Mutating a minibinder against a Rikenellaceae nitroreductase family protein

Target, possibly one domain of the full protein: MEFKDVMKKRRSTRRYTGQPVEKEKLIRAMELVLRAPSSKNTRSTRLMAVTDLKRAQKLGKLRDYGSSLLEEAGAAIIILGDEEASPMWQTNATIMASYLQLALVDEGLASCWVHVGDYRTLQDDSNSQRSEDYVKELFPEIPANYRVWSVIGVGYADYTPKPLPEYEGPERIIFIE

Starting minibinder, 64 residues: LSEKYLEFKALFQRIYAMPKEERAEIRRQHATSLDRQIRANVAAGKIDEDEQTELYGYMDLAFA

Modelled complex:
């Protein structure tokens, strides 16, 4: 697929068929995004692909709103950061996850970013669990020294998105001439 | 734009205009229910997927 077509096709997809995602598609996409730049070449980001649908779909409760798309996804990719490797670990993880969403489009897959960061699972902040801790309880395979930055829901879209409008907002591009 | 999208947008914009402590209380009491309502309207075809994405953006501002 041409790069411009990938850029135009990428959407935040929240409705999925539930069809499992093929492991080989995930491997190809993830191998490509190992090329993502990182601050000072620290390579602080790790990708954990989850193809066990029951475990992946439990991630849907990681936040009080906006995470339920994971309950219908065909896979999930947990974006991990080693904060001891880089003070820029959040930036590095964001870059790699952004590349990942594009690489998934190239494989014919849809995806959506679900942020984890400093979010909480429940509405009551005084008693709520951190979303990161919820993810780590579901996945004890995550090493204790890694931080959870985001979860990318992955699957086949259960709808055909409308064409994107022509580019609007030229004011968001500023030249100093 | 759908009628239901405009209703939710207006609601979140009204919440955003409130003091931060009041917004936090509304989030605690209603965020999960509001999300459920949004998702139900998407399933019923009254809000499309792009409108849903935009509504979560307004919701993030309201509950920041």
């Amino acid at each position: 697929m041409e790069f411009k077509d990938v850029m135009k096709k990428r959407r935040s997809t929240r409705r999925y068929t539930g069809q499992p995602v093929e492991k080989e598609k995930l491997i190809r996409a993830m191998e490509l995004v190992l090329r993502a730049p990182s601050s000072k070449n620290t390579r602080s980001t790790r990708l954990m692909a989850v193809t066990d649908l029951k475990r992946a779909q439990k991630l849907g409760k990681l936040r009080d709103y906006g995470s339920s798309l994971l309950e219908e996804a065909g896979a999930a990719i947990i974006i991990l950061g080693d904060e001891e490797a880089s003070p820029m670990w959040q930036t590095n993880a964001t870059i790699m996850a952004s590349y990942l969403q594009l690489a998934l489009v190239d494989e014919g897959l849809a995806s959506c970013w679900v942020h984890v960061g400093d979010y909480r699972t429940l509405q009551d902040d005084s008693n709520s669990q951190r979303s990161e801790d919820y993810v780590k309880e579901l996945f004890p395979e995550i090493p204790a020294n890694y931080r959870v930055w985001s979860v990318i829901g992955v699957g086949y879209a259960d709808y055909t998105p409308k064409p994107l409008p022509e580019y609007e907002g030229p004011e968001r591009i500023i030249f100093i001439e | 734009l759908s009628e239901k999208y405009l209703e939710f947008k207006a609601l979140f914009q009204r919440i955003y205009a409130m003091p931060k402590e009041e917004r936090a209380e509304i989030r605690r009491q209603h965020a999960t229910s509001l999300d459920r309502q949004i998702r139900a309207n998407v399933a019923a075809g009254k809000i499309d997927e792009d409108e849903q994405t935009e509504l979560y953006g307004y919701m993030d501002l309201a509950f920041a």

The site on this nitroreductase family protein consists largely of loops. The binder's second helix meets target Asp64, Tyr65 and Ser68, while its third runs past target Arg11, Arg14, Tyr65 and Tyr159. All structures and binding effects here are computed, not measured. Each design is made from the best one so far, called the template, and compared with it.

What does T53D+E54A do in the third helix?

Prediction: The pair is expected to enhance affinity and is carried forward. Binder Thr53 hydrogen-bonds to target Arg14, and the negatively charged Asp53 turns this into a salt bridge. Binder Asp35 also gains a hydrogen bond to the target's Gly66 backbone. Position 54 has no consistent contact before or after, so the salt bridge is a plausible cause, but neither mutation is tested alone.

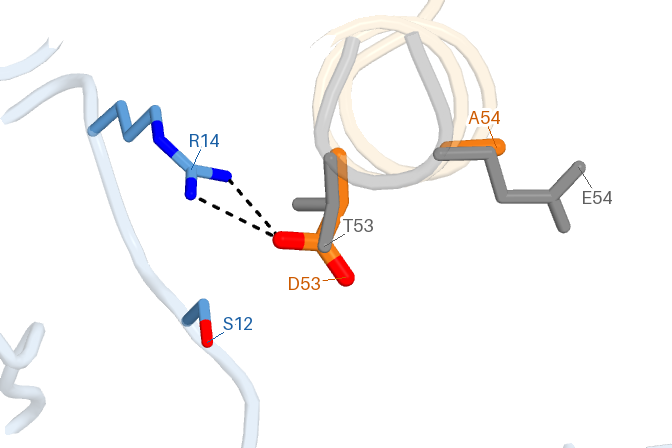
T53D+E54A near target Ser12 and Arg14, with old side chains gray, new ones orange and target residues blue. Throughout, dashed lines are the polar contacts of just the one model drawn; the text counts only contacts that most of the models share.

How does R27G, in the second helix, fare?

Prediction: It underperforms badly in silico. Binder Arg27, though close to the like-charged target Arg63, forms a salt bridge with target Asp64 and rests against Tyr65 and Gln123. Glycine gives up these contacts and only grazes target Asp124, while binder Thr32 and Asp35 lose their hydrogen bonds to the target's backbone. Glycine's flexibility may also weaken the helix.

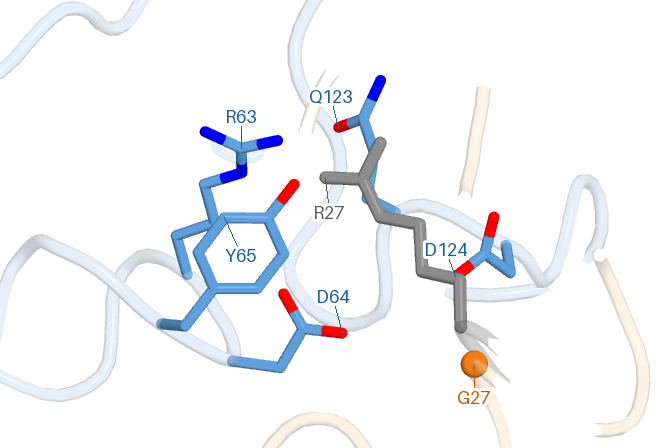
R27G with target Arg63, Asp64, Tyr65, Gln123 and Asp124.

What about R27M?

Prediction: It is predicted to impair binding severely. The binder cannot be placed reliably, so there are no new contacts to interpret. Methionine is long and flexible but uncharged, which suggests that length cannot replace the salt bridge to target Asp64.

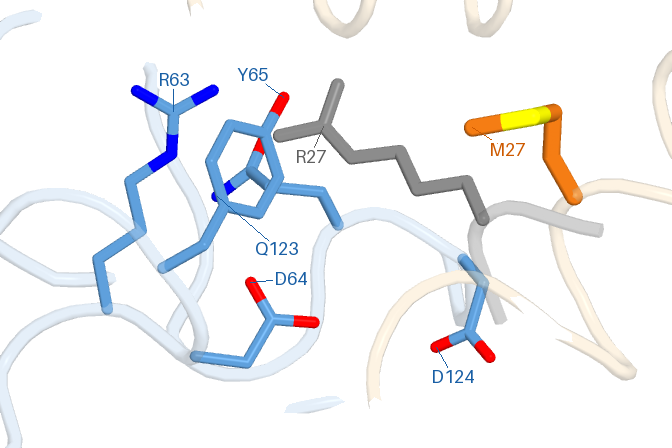
R27M beside target Arg63, Asp64 and Tyr65.

What happens with an aromatic ring there, R27Y?

Prediction: This mutation is expected to reduce affinity sharply. Again, no dependable binding geometry emerges. Tyrosine can pack and donate a hydrogen bond, but it offers target Asp64 no positive charge, a likely shortcoming.

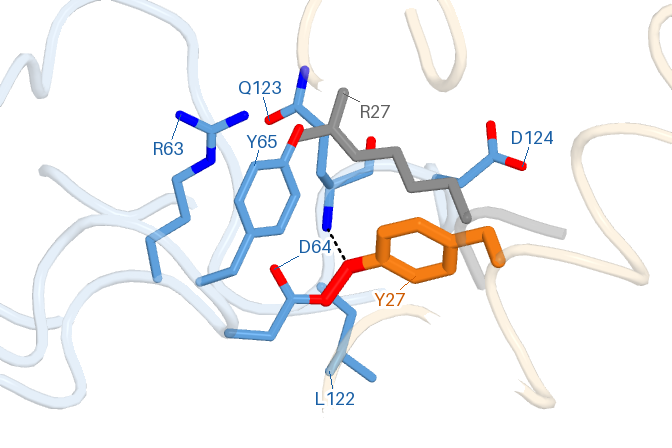
R27Y among target Asp64, Tyr65, Leu122 and Gln123.

What is the effect of A31Q, one helical turn along?

Prediction: It is predicted to be strongly deleterious. Binder Ala31 lightly brushes target Asp64 and Tyr65, and with glutamine the arrangement of the complex becomes uncertain. There may be too little room for a larger side chain beside this loop.

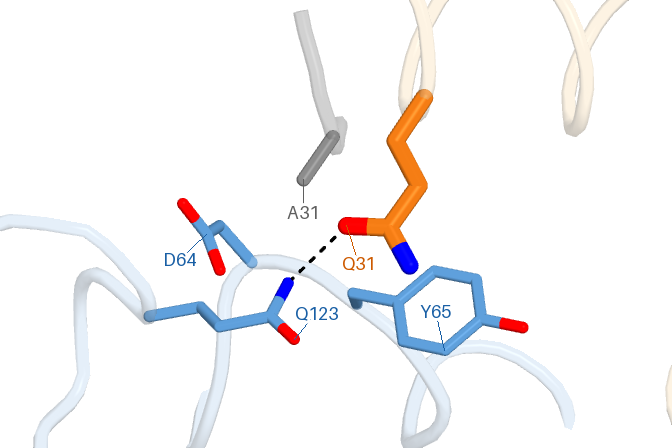
A31Q with target Asp64, Tyr65 and Gln123.

How does Q52A, in the third helix, compare?

Prediction: It outperforms the template in silico and replaces it. Binder Gln52 lies against target Arg14, which alanine scarcely reaches. Elsewhere, binder Arg36 gains a salt bridge to target Glu71, binder Ala31 settles against target Tyr65, and binder Tyr56 moves its contact from target Tyr65 to Gly66. Binder Ala24 loosens from target Asp124. The smaller side chain may let the helices seat more favorably.

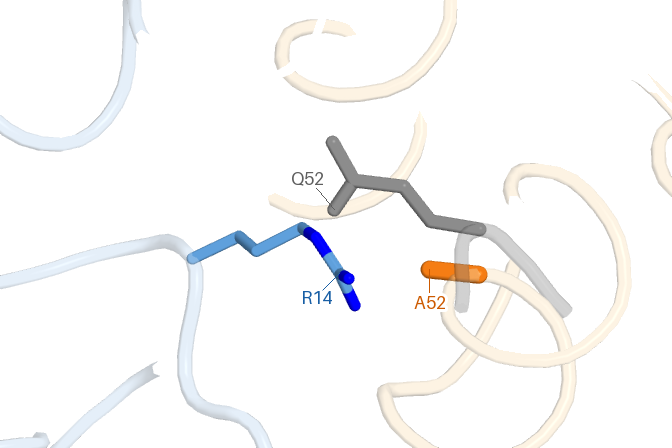
Q52A next to target Arg14.

What does Y56Q do, a turn further on?

Prediction: It is predicted to destabilize the complex. Binder Tyr56 spans target Arg14 and Gly66, whereas glutamine reaches only Arg14. Binder Asp50 gains a hydrogen bond to target Tyr159, but binder Asp48 parts from target Lys162. The broad ring probably fills the space between the two target loops better.

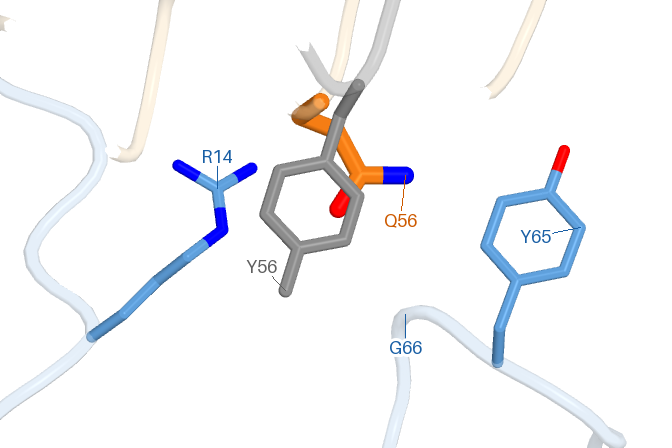
Y56Q with target Arg14, Tyr65 and Gly66.

What comes of R27L+F63L, one mutation in each interface helix?

Prediction: The design underperforms by a wide margin in silico. Binder Leu27 makes no lasting contact, so the salt bridge to target Asp64 disappears. Binder Leu63 keeps the phenylalanine's contact with target Tyr65 and adds Gln123 and Asp124. The earlier designs make position 27 the suspect, although the effect of F63L alone is unknown.

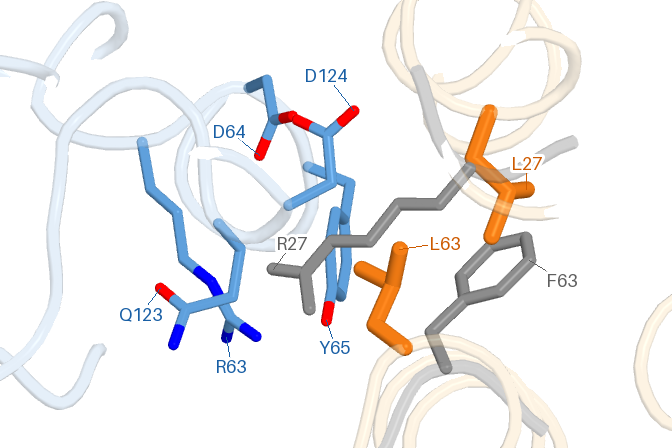
R27L+F63L near target Asp64, Tyr65, Gln123 and Asp124.

How does R27H behave?

Prediction: It is expected to reduce affinity greatly. Binder His27 hydrogen-bonds to target Asp64 and nestles against Tyr65, Gln123 and Asp124, so much of the packing survives. Histidine is shorter than arginine and mostly uncharged, however. Every replacement tried here lacks the salt bridge, which points to a positive charge with long reach as the important feature.

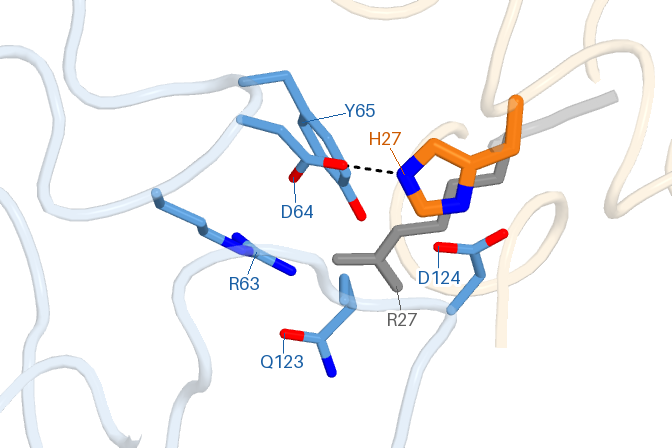
R27H with target Asp64, Tyr65, Gln123 and Asp124.

What follows from E49K+F63W, at opposite ends of the third helix?

Prediction: Together they are predicted to destabilize the complex severely. In the template, binder Glu49 hydrogen-bonds to the target's Arg14 backbone and touches Tyr159, while binder Phe63 leans on target Tyr65. The new design has no reliable placement. Lysine may be repelled by the nearby target arginines, or tryptophan may be too bulky; the two effects cannot be separated.

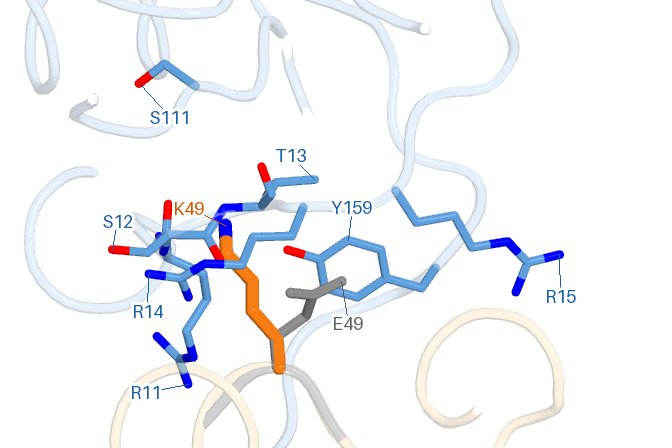
E49K laid onto the template's pose, near target Arg11, Arg14, Arg15 and Tyr159.

What does M59H change in the third helix?

Prediction: It is predicted to be highly deleterious. Like binder Met59, histidine touches target Tyr65, but binder Arg27 and Phe63 lose their packing against that ring and binder Asp60 loses its hydrogen bond to it. New contacts, including one from binder Tyr56 to the same tyrosine, apparently do not compensate. Flexible, nonpolar methionine may accommodate this cluster better than a rigid, polar ring.

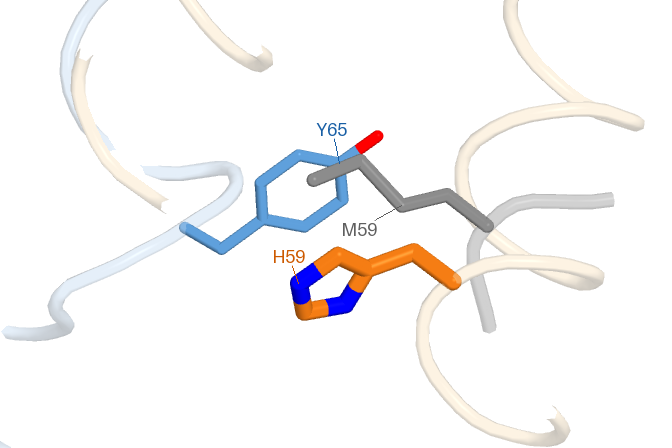
M59H beside target Tyr65.

What about L1S, at the binder's amino terminus?

Prediction: It is predicted to improve binding, and the design becomes the template. Neither leucine nor serine has a persistent target contact. Elsewhere, binder Glu49 gains a salt bridge to target Arg11 and contact with Ser12, and binder Ala43 meets target Tyr159. Binder Arg39 and Asp48 lose packing against target Ser68 and Lys162, respectively. The contacts do not explain how this distant mutation acts.

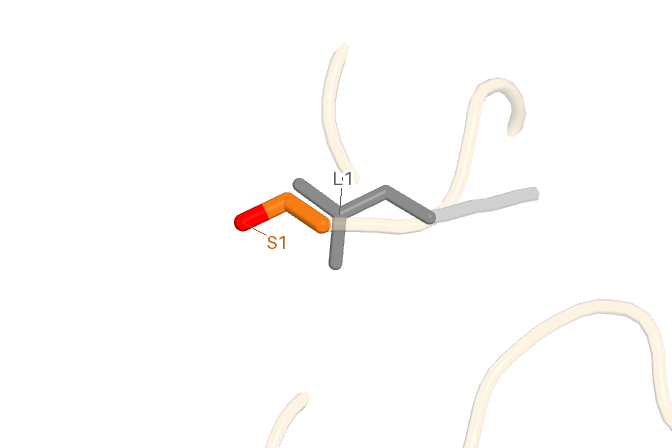
L1S, with no target residue close enough to be drawn.

How does A24D, in the second helix, fare?

Prediction: It underperforms in silico. Binder Ala24 only skims target Asp124, while aspartate presses against it, bringing together two negative charges that probably repel. Binder Asp50 gains a salt bridge to target Arg11, but binder Ala43 loses contact with target Tyr159.

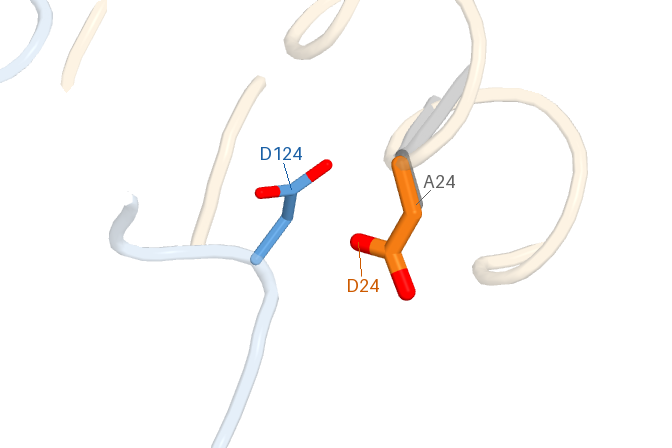
A24D next to target Asp124.

What is the effect of T32H in the same helix?

Prediction: It is predicted to impair binding. Binder Thr32 hydrogen-bonds to the backbone of target Asp64, whereas His32 does so through its own backbone. Contacts also shift at the far end, where binder Ala43 leaves target Tyr159 and binder Glu49 trades target Ser12 for Pro161. A small hydroxyl side chain seems better suited to this loop.

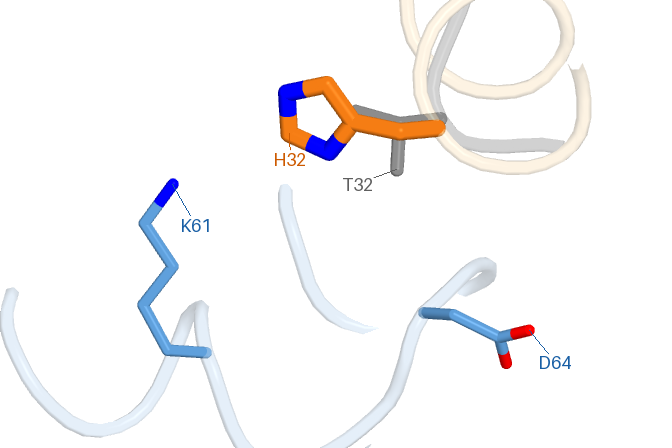
T32H with target Lys61 and Asp64.

What does E49Q do in the third helix?

Prediction: It is expected to reduce affinity steeply. Binder Glu49 forms a salt bridge with target Arg11, touches Ser12 and hydrogen-bonds to Tyr159. Glutamine retains only packing against that tyrosine, and binder Asp53 loses its hydrogen bond to target Ser12. Because glutamine is about the size of glutamate, the missing charge is the likely cause, in keeping with E49K+F63W.

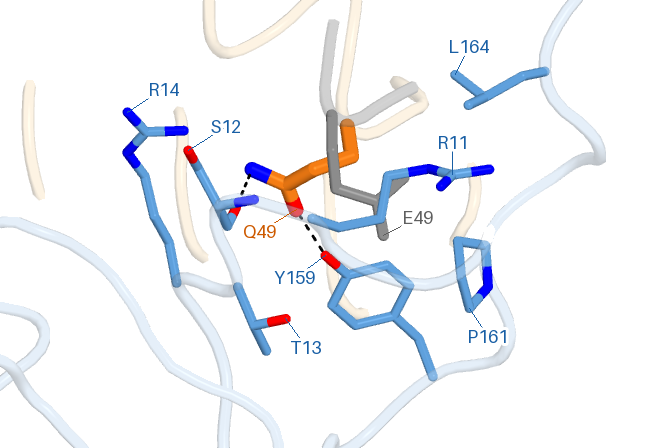
E49Q among target Arg11, Ser12, Arg14 and Tyr159.

The best design overall carries L1S+Q52A+T53D+E54A and far outperforms the starting minibinder in silico, with a confidently modelled interface.

Its sequence: SSEKYLEFKALFQRIYAMPKEERAEIRRQHATSLDRQIRANVAAGKIDEDEADALYGYMDLAFA

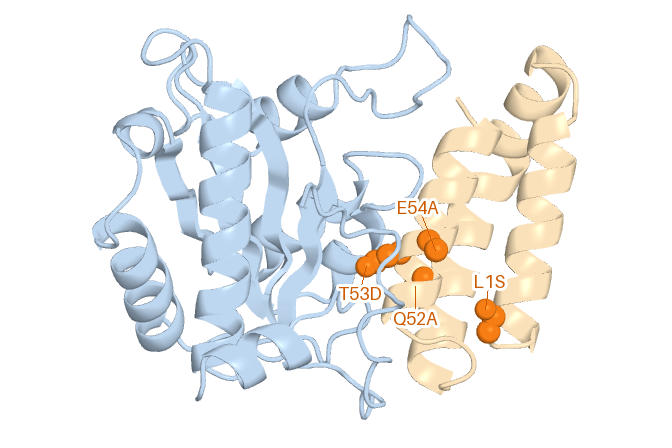
The whole final complex, with the target pale blue, the binder pale orange and side chains that differ from the start as orange spheres.

What does this target want from a binder?

The predictions favor matched charges: acidic side chains at binder positions 49 and 53 facing target Arg11 and Arg14, and arginine at position 27 facing target Asp64. The evidence is strongest at 27 and 49, since T53D comes paired with E54A. Binder Arg36, Arg39 and Asp60 also form modelled salt bridges, to target Glu71, Glu72 and Arg63 respectively, though no mutation tests them.

Around target Tyr65 and its loop, the predictions favor a small alanine at binder position 31, threonine at 32, an aromatic ring at 56 and a flexible, nonpolar methionine at 59. They also prefer alanine at 52 and, for unclear reasons, serine at 1. They argue against removing the charge at binder position 27 or 49, enlarging 31 or 32, putting a polar ring at 59, or placing an acid at 24 beside target Asp124.